User: The target is a SET domain-containing protein from metagenomes, possibly just one domain of it: MSILVPQNIDDIICNSVYTKETENGHAVFANHDIKKGDLIERGLARIVPLDGHDCQYCFTWSEDRTKWALCSGYATFYNTSKNANTVMNRDFEKYTFEIYAKTDISKHTELTHTYRSLGWRKCFSELDKTL

The starting antibody Fv has these heavy and light chains: VH: EVQLVESGGGLVQPGGSLRLSCAASGFTISNIFMHWVRQAPGKGLEWVAYINSRIDLDSYADSVKGRFTISADTSKNTAYLQMNSLRAEDTAVYYCARTPSITSHYFAYWGQGTLVTVSS VL: DIQMTQSPSSLSASVGDRVTITCRASQSIGRYLAWYQQKPGKAPKLLIYSASTLQSGVPSRFSGSRSGTDFTLTISSLQPEDFATYYCQQYYEIRRGFTFGQGTKVEIK

Co-folded model of the target and the binder:
């Protein structure tokens, strides 16, 4: 298991967002205006020894989808959308990730990901049907 | 070995258009951020745009937004900068550059540059 | 946007001199600072990344340091091939317009 240790508070960036509890659990929102292409979050990934097909909070961490990771910051709390306004850039070798704005995003707008694994992960089978 | 070769520079009138190419070898441009950085004669370096084809993302400096379009053809391993509505202040040597990894954002590799001159 | 203020804009020095160039960030950028060397008619060349890490193949007379938002490039004993222009660049946040310092020209005295 490879673990990155932050050497500076600035190695993790997660101060552009906030969470709010909703009927469907927590959601993540912009805390200021964000422009397309801006970096929203930077963080670390930790490989986990469990089957991510059963874990809604895990992200794939290899091209062949055999490794799974938990990510720092707010990454696990972003809801899914087919028209997501963010995109995740994963560095499988350095165990780091970045989240970028895909569009201009106004303050207080919900931030969403596209969960690329919706159709083949057990934990997302019901959610995939509603999207 | 990593190599970047720019082409397409030349003399163009104000309001004209020009397309720059950056042919890459030694790596696959679909897995990295590719950048354009320019330098006006006697001036410093100015970032222009980036593209990351894997995550379908591009971004532009305010000075060129709406006039320039960055793109990539992954089958040719080539990035492009389409420059429209050119102005005298766009006169510069244009470099393509790439980062050393997908999450490191300093420029470890540079092309030799191509000169664009916007003059009537 | 993060502004990078580089000083001096130019300096004159002799071979063997110790040369110091500074770059100040308008906000905290951690260690996310790179230094480049550029000779006339050539592309920039990466010297230092992460504030103080030498790029492979760069002579050990080059060093970088950080104190808060102030960053320093030092050439311990200037060589003839070091007469060039030097730029800093922040890479802490990717925003519209990555920020370079305006450059420092090192000239022969």
């Amino acid at each position: 298991m490879s673990i990155l240790v932050p050497q500076n508070i600035d190695d993790i960036i997660c101060n552009s967002v906030y969470t709010k509890e909703t009927e469907n659990g927590h959601a993540v929102f912009a805390n200021h205006d964000i422009k397309k292409g801006d970096l929203i979050e930077r963080g670390l990934a930790r490989i986990v020894p469990l089957d991510g097909h059963d874990c809604q909070y895990c992200f794939t961490w290899s091209e062949d989808r055999t490794k799974w990771a938990l990510c720092s910051g707010y990454a696990t709390f972003y809801n899914t959308s087919k028209n997501a306004n963010t995109v995740m850039n994963r560095d499988f070798e350095k165990y780091t990730f970045e989240i970028y704005a895909k569009t201009d995003i106004s303050k207080h707008t919900e931030l969403t990901h596209t969960y690329r694994s919706l159709g083949w992960r057990k934990c997302f089978s019901e959610l995939d049907k509603t999207l | 070995e990593v190599q970047l070769v720019e082409s397409g520079g030349g003399l163009v009138q104000p309001g004209g258009s020009l397309r720059l190419s950056c042919a890459a070898s030694g790596f696959t441009i679909s897995n990295i951020f590719m950048h354009w950085v320019r330098q006006a004669p006697g001036k410093g370096l100015e970032w222009v745009a980036y593209i990351n084809s894997r995550i379908d993302l591009d971004s532009y400096a305010d000075s060129v937004k709406g006039r320039f379009t960055i793109s990539a053809d992954t089958s040719k391993n080539t990035a492009y900068l389409q420059m429209n509505s050119l102005r005298a202040e766009d006169t510069a040597v244009y470099y393509c550059a790439r980062t050393p990894s997908i999450t490191s954002h300093y420029f470890a590799y540079w092309g030799q540059g191509t000169l664009v001159t916007v003059s009537s | 946007d993060i502004q990078m203020t580089q000083s001096p804009s130019s300096l004159s020095a002799s071979v063997g001199d110790r040369v110091t160039i500074t770059c100040r960030a308008s906000q905290s950028i951690g260690r996310y600072l790179a230094w480049y060397q550029q000779k006339p008619g050539k592309a920039p060349k990466l010297l230092i990344y992460s504030a103080s890490t030498l790029q492979s193949g760069v002579p050990s007379r080059f060093s970088g340091s950080r104190s808060g938002t102030d960053f320093t490039l030092t050439i311990s004993s200037l060589q003839p091939e070091d007469f060039a222009t030097y730029y800093c660049q922040q890479y802490y946040e990717i925003r519209r317009g990555f920020t370079f310092g305006q450059g420092t020209k090192v000239e022969i005295k």

Where does it sit?

Reply: In the model, the heavy chain covers target strands bearing Asn89, Asp91, Glu98 and Tyr100, while the light chain reaches Asp10, Ile13 and Leu39. Both approach the target's Lys35–Gly37 loop. All structures and binding effects here are computed estimates, untested by experiment.

Numbering is sequential along each chain. Antibody residues are marked heavy or light, and unmarked residues belong to the target. Each variant is compared with the baseline, the best design so far.

User: What happens with heavy Phe33Tyr and heavy Ser101Tyr?

Reply: The variant ranks far lower, with no reliable placement on the target. Originally, heavy Phe33 rests against Tyr100, and heavy Ser101 grazes Asp91 and Lys94. An added hydroxyl or a bulky ring might crowd these spots, but neither mutation is isolated.

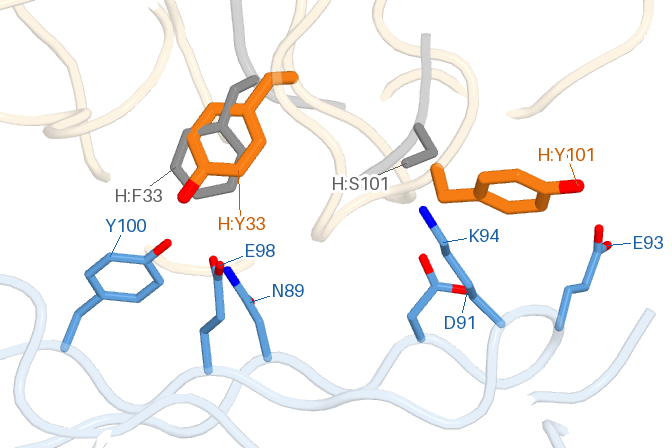
Heavy Ser101Tyr and Phe33Tyr near Asp91, Lys94 and Tyr100, with old side chains gray, new ones orange and target residues blue. Here and below, any dashes link polar atoms that lie close in one sampled model; the description keeps to bonds found in a majority of the models.

User: And heavy Ser104Leu with light Ile94Thr?

Reply: They are predicted to diminish binding greatly, again leaving the pose uncertain. Leucine cannot reproduce heavy Ser104's hydrogen bond to Lys94. Light Ile94 starts with a backbone bond to Leu39 and packing against Tyr100, which the smaller, polar threonine may serve less well.

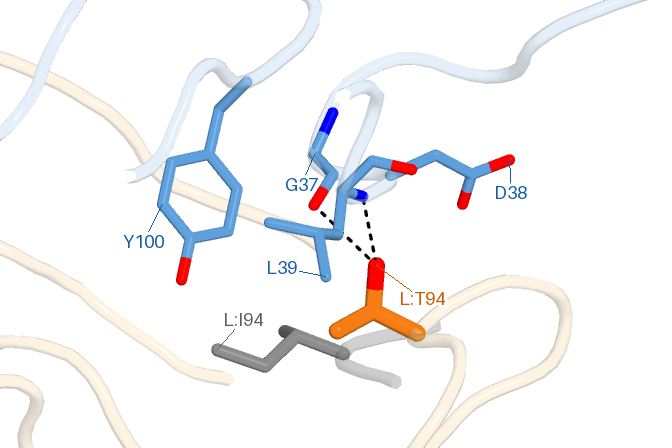
Light Ile94Thr beside Leu39 and Tyr100.

User: How about heavy Leu57Gly, light Tyr32Leu and light Ile94Gln?

Reply: This ranks much lower, without a dependable pose. Heavy Leu57 normally lies against Gly37 and Tyr100, while light Tyr32 touches Asp10 and hydrogen bonds to Asp11. With light Ile94 also replaced, two hydrophobic neighbors of Tyr100 disappear, a plausible cause.

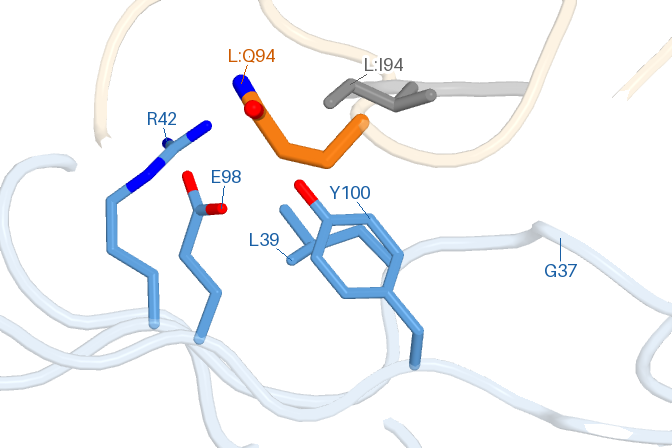
Light Ile94Gln, overlaid on the earlier pose, near Leu39 and Tyr100.

User: What about heavy Ile102Val, light Glu93Gly and light Arg95Tyr?

Reply: Together they are predicted to boost binding and become the baseline. Heavy Val102 keeps the backbone bond to Asn89 and packing against Asp91. Light Gly93 makes a backbone bond with Leu39, which the glutamate only brushed, perhaps because glycine lets the loop bend more freely. Light Tyr95, like the arginine, only skims Asp38, and light Ile94 leaves Tyr100. No single mutation can be credited.

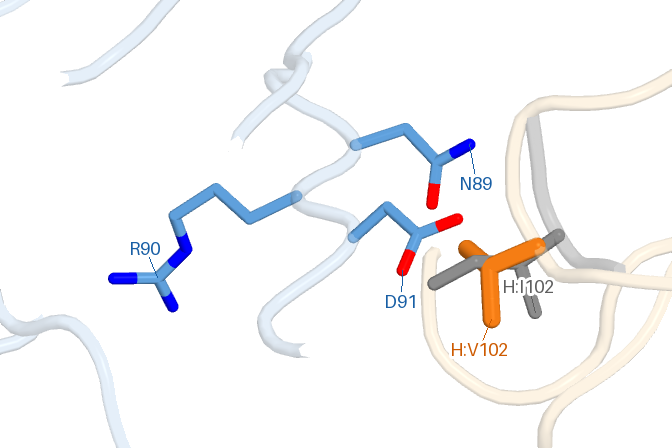
Heavy Ile102Val beside Asn89, Arg90 and Asp91.

User: What do light Tyr32Ala and light Arg96Gly do?

Reply: The pair ranks higher and is carried forward. Light Ala32 gives up the tyrosine's packing against Asp10 and Arg42 and its bond to Asp10's backbone. However, light Gly96 removes a positive charge near Lys35 and bonds through its backbone to Asp38. Heavy Asp62 gains a salt bridge to Lys35, and light Tyr95 settles against His32. Relieved repulsion may outweigh the lost contacts.

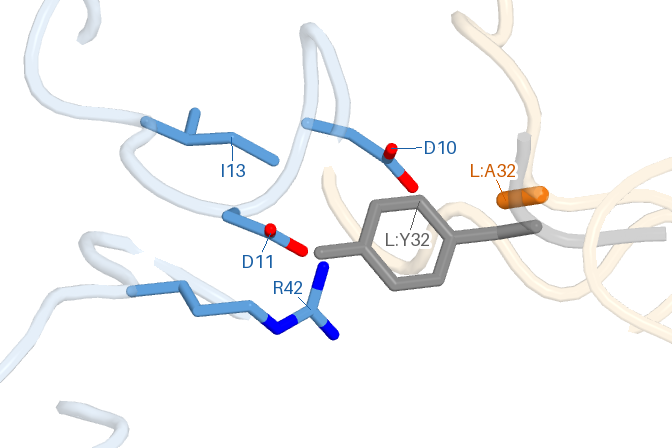
Light Tyr32Ala near Asp10, Asp11, Ile13 and Arg42.

User: Suppose we make heavy Asn31Asp, light Arg31Ser and light Thr53Ser?

Reply: The ranking is about the same, so the baseline stays. Light Arg31's hydrogen bond and packing with Asn8 give way to the serine's faint contact with Ile9 and Asp10, suggesting the arginine is dispensable. The other two positions have no lasting target contact before or after.

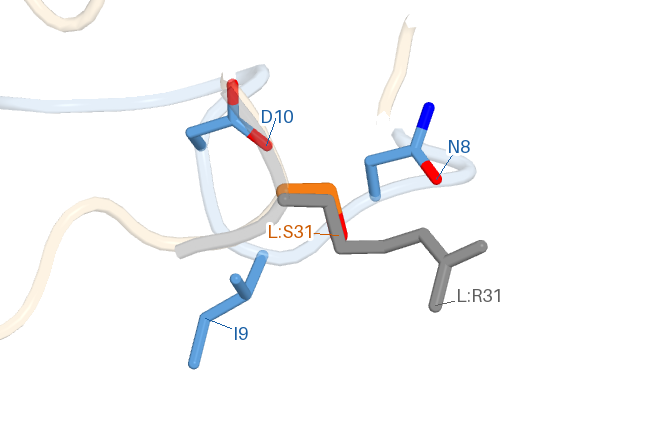
Light Arg31Ser near Asn8, Ile9 and Asp10.

User: And light Ser52Thr, Gly93Met and Ile94Thr?

Reply: Predicted binding hardly changes, and they are not kept. Light Met93 preserves the Leu39 backbone bond and adds packing against Leu39 and Tyr100, while light Thr94 loses the isoleucine's close fit with Ile13 and Leu39. These effects may cancel. Light position 52 stays off the target.

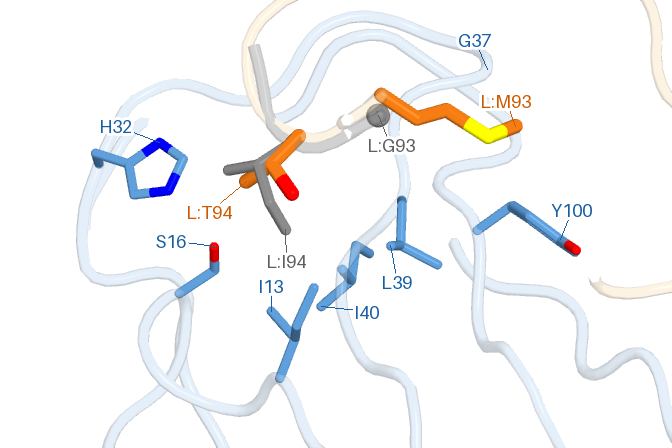
Light Ile94Thr and Gly93Met near Ile13, Leu39 and Tyr100.

User: How do heavy Ile55Lys and light Tyr95Phe fare?

Reply: They rank far lower. Heavy Lys55 abandons the isoleucine's packing against Val87 and Asn89, and neighboring heavy Arg54 loses its salt bridge to Glu63. Light Phe95 still meets His32, so the likelier problem is a flexible, charged side chain where a compact hydrophobic one fitted.

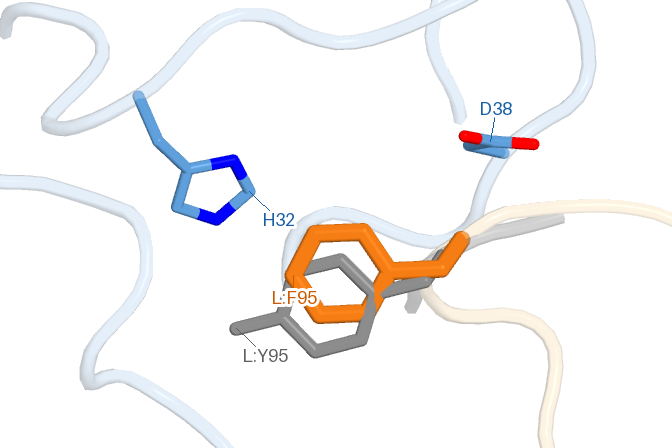
Light Tyr95Phe near His32 and Asp38.

User: What if light Ala32Phe accompanies light Ile94Thr?

Reply: The variant ranks about level, leaving the baseline in place. Where the alanine grazed Asp10, light Phe32 spreads across Asp10, Asp11, Ile13 and Arg42. Light Thr94 again loosens contact with Ile13 and Leu39. The threonine appears tolerable in this background, at least with extra packing nearby.

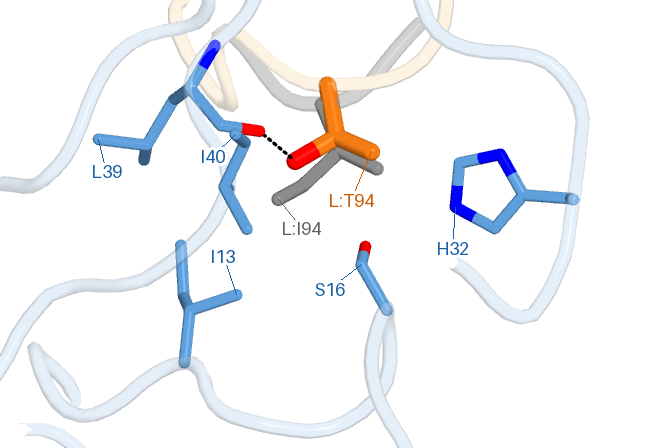
Light Ile94Thr near Ile13, Ser16 and Leu39.

User: What about heavy Phe33Tyr, heavy Val102Thr and light Gly93Ile?

Reply: A large drop in binding is predicted. Heavy Tyr33 keeps its Tyr100 packing and adds hydrogen bonds to Asn89 and Tyr100, and light Ile93 adds packing against Leu39 and Tyr100. But heavy Thr102 loses the Asn89 backbone bond and close contact with Asp91, and heavy Thr103 releases Thr96. That loosened loop may be responsible, though heavy Phe33Tyr has now featured in two steep declines.

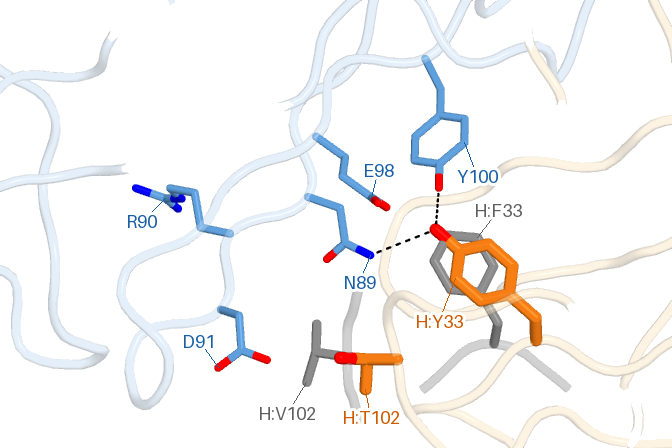
Heavy Phe33Tyr and Val102Thr near Asn89, Asp91 and Tyr100.

User: And just heavy Asn31Asp with light Arg31Ser?

Reply: There is little change in rank, and the baseline stands. Light Ser31 trades the arginine's Asn8 contacts for backbone and side-chain hydrogen bonds to Asp10, apparently an even exchange. Heavy position 31 still makes no stable contact.

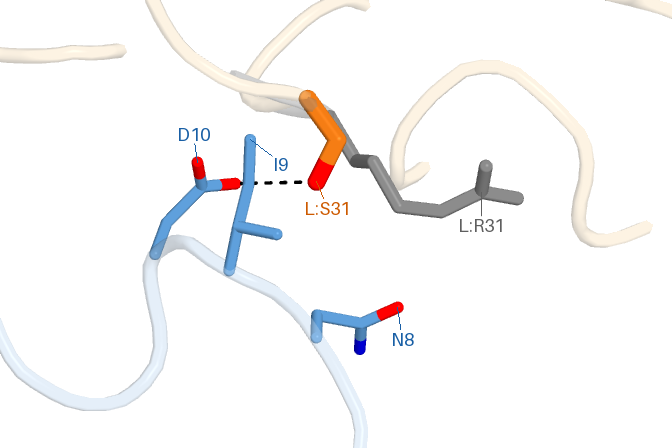
Light Arg31Ser beside Asn8, Ile9 and Asp10.

User: What comes of heavy Tyr50Phe, heavy Ser59Asn and light Tyr95Arg?

Reply: They rank much lower. Without its hydroxyl, heavy Phe50 cannot bond to Gly37's backbone, and its packing there goes too. Light Arg95 forfeits the ring contact with His32, and the salt bridge from heavy Asp62 to Lys35 disappears. Heavy Asn59 bonds to the backbone of Lys36, which the serine only grazed, but that seems insufficient compensation.

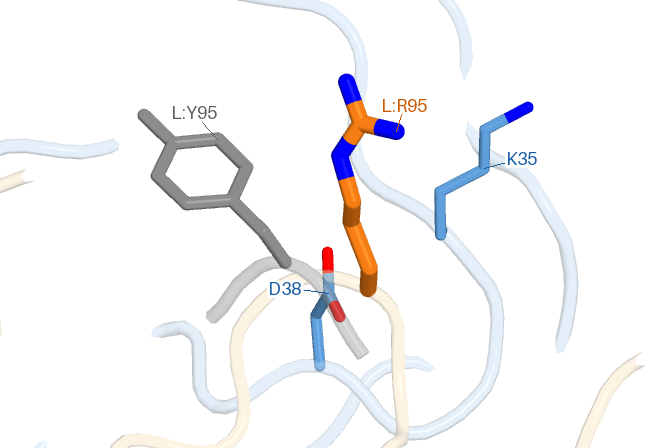
Light Tyr95Arg near Lys35 and Asp38, with the old binder overlaid on the new pose.

User: How about heavy Phe33Asn, heavy Arg54Glu and light Gly93Asn?

Reply: These are predicted to diminish binding sharply. Heavy Asn33 loses the aromatic contact with Tyr100. Heavy Glu54 loses both the Glu63 salt bridge and a bond to Arg90's backbone, as expected when an acid replaces an acid's positive partner. Light Asn93 retains the Leu39 backbone bond, so the heavy mutations are the stronger suspects.

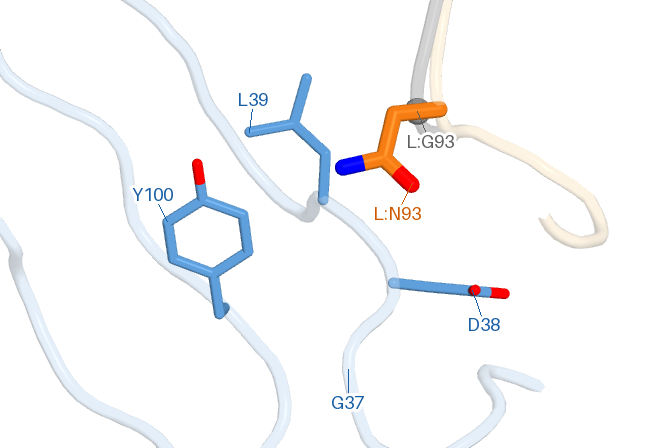
Light Gly93Asn near Leu39 and Tyr100.

User: And heavy Ser101Asp, light Ser50Leu and light Ile94Tyr?

Reply: That combination ranks lower. Heavy Asp101 gains a salt bridge to Lys94 but sits near the like charge of Asp91, both of which the serine only brushed. Light Tyr94 swaps packing against Ile13 and Leu39 for hydrogen bonds to Asn15 and Ser16. Light Leu50 loses a faint Asn8 contact. Repulsion and lost hydrophobic packing could both contribute.

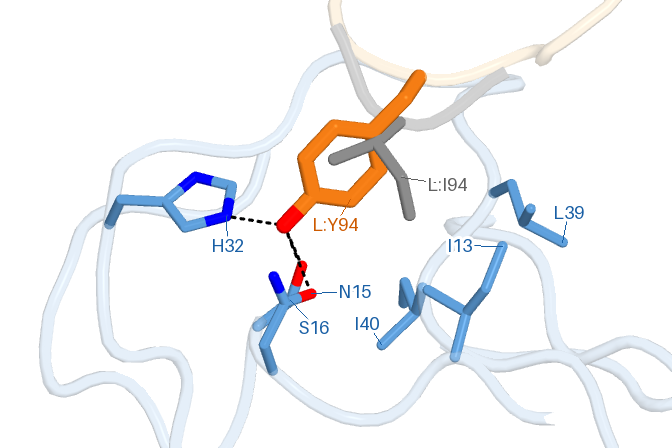
Light Ile94Tyr near Ile13, Asn15, Ser16 and Leu39.

User: What about heavy Val102Pro, heavy Tyr106Glu and light Arg31Ser?

Reply: This variant ranks higher and becomes the baseline. Heavy Pro102 keeps the Asn89 backbone bond and Asp91 packing, while heavy Thr103 gains hydrogen bonds to Asp91 and packing against Thr96. Proline may stiffen the loop in a useful shape. Light Ser31 exchanges Asn8 for a backbone bond to Asp10. Heavy position 106 has no steady contact either way, although an indirect contribution is possible.

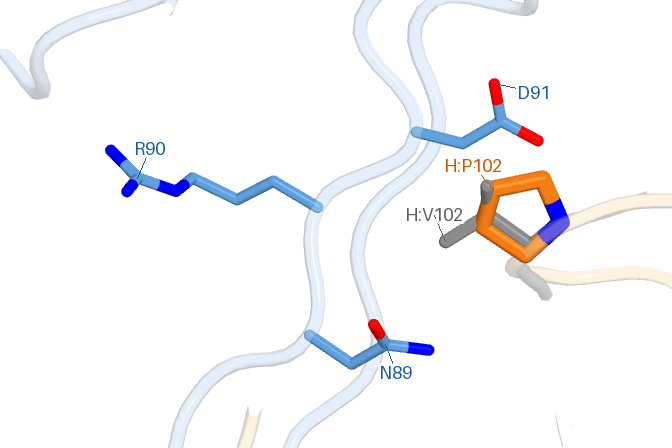
Heavy Val102Pro beside Asn89, Arg90 and Asp91.

User: What happens with heavy Pro102Ile, heavy His105Tyr and light Gly93Val?

Reply: The ranking falls far lower. Heavy Ile102 and light Val93 preserve their backbone bonds. Heavy Tyr105 retains the histidine's hydrogen bonds to Glu98 and Tyr100 and adds one to Arg42, shifting its packing from Glu98 to Arg42. Heavy Thr103 loses its Asp91 backbone bond and Thr96 packing, but the contacts do not fully explain so large a drop.

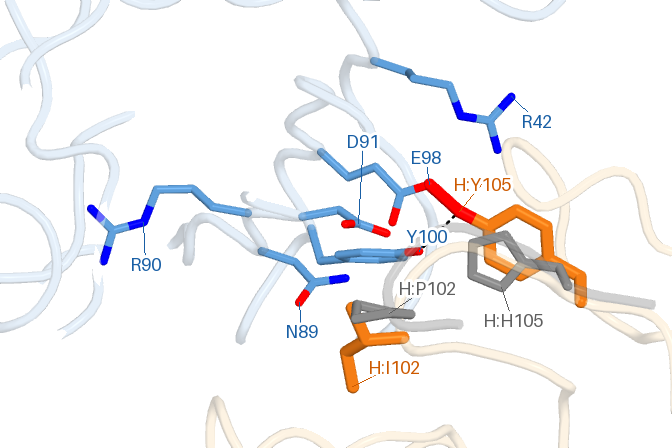
Heavy His105Tyr and Pro102Ile near Arg42, Asp91, Glu98 and Tyr100.

User: And heavy Tyr50Thr, heavy Pro102Leu and light Ile94Met?

Reply: They are predicted to diminish binding substantially, and the pose shifts. Heavy Thr50 loses the tyrosine's hold on Gly37, while heavy Leu57 leaves Lys36 and Gly37, and heavy Asp58 loses its Lys36 salt bridge. Heavy Leu102 keeps its contacts and adds a backbone bond to Asp91, and light Met94 moves from Ile13 toward Gly37 and Tyr100. Both variants lacking heavy Tyr50 fare badly, suggesting it anchors this target loop.

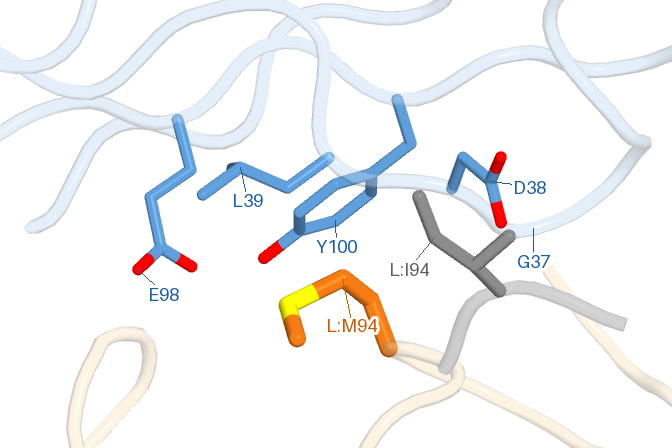
Light Ile94Met near Gly37, Leu39 and Tyr100, with the old binder overlaid on the new pose.

User: Which design is best overall?

Reply: The one carrying heavy Ile102Pro and Tyr106Glu with light Arg31Ser, Tyr32Ala, Glu93Gly, Arg95Tyr and Arg96Gly. It ranks far higher than the start, with a confidently predicted interface: VH: EVQLVESGGGLVQPGGSLRLSCAASGFTISNIFMHWVRQAPGKGLEWVAYINSRIDLDSYADSVKGRFTISADTSKNTAYLQMNSLRAEDTAVYYCARTPSPTSHEFAYWGQGTLVTVSS VL: DIQMTQSPSSLSASVGDRVTITCRASQSIGSALAWYQQKPGKAPKLLIYSASTLQSGVPSRFSGSRSGTDFTLTISSLQPEDFATYYCQQYYGIYGGFTFGQGTKVEIK

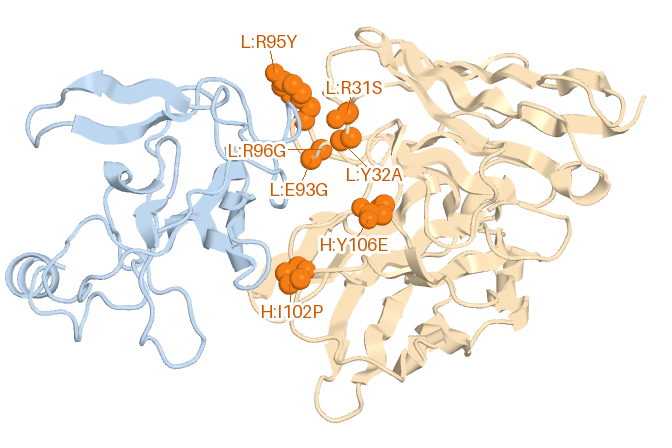
The final complex, with the target pale blue, the binder pale orange and side chains differing from the start as orange spheres.

User: What does this target want from a binder?

Reply: Because mutations come in groups, individual preferences are inferences. The predictions favor hydrophobic packing from heavy Phe33 and Leu57 around Tyr100, heavy Ile55 against Val87 and Asn89, and light Ile94 against Ile13 and Leu39. Heavy Tyr50 supplies a hydroxyl for Gly37's backbone, and light Tyr95 a ring for His32.

Along the strands, they favor heavy Pro102 bonding through its backbone to Asn89, with polar heavy Ser101, Thr103, Ser104 and His105 serving Asp91, Lys94, Thr96, Glu98 and Tyr100. Glycine suits light positions 93 and 96, whose backbones bond to Leu39 and Asp38, though methionine seems tolerated at 93. Charges are best paired, with heavy Arg54 facing Glu63, heavy Asp58 facing Lys36, and heavy Asp62 and light Asp1 facing Lys35.

The predictions argue against positive charge near Lys35, acids facing Glu63 or Asp91, a charge at heavy position 55, and replacing heavy Phe33 or Tyr50. New contacts seldom seem to repay the loss of these anchors.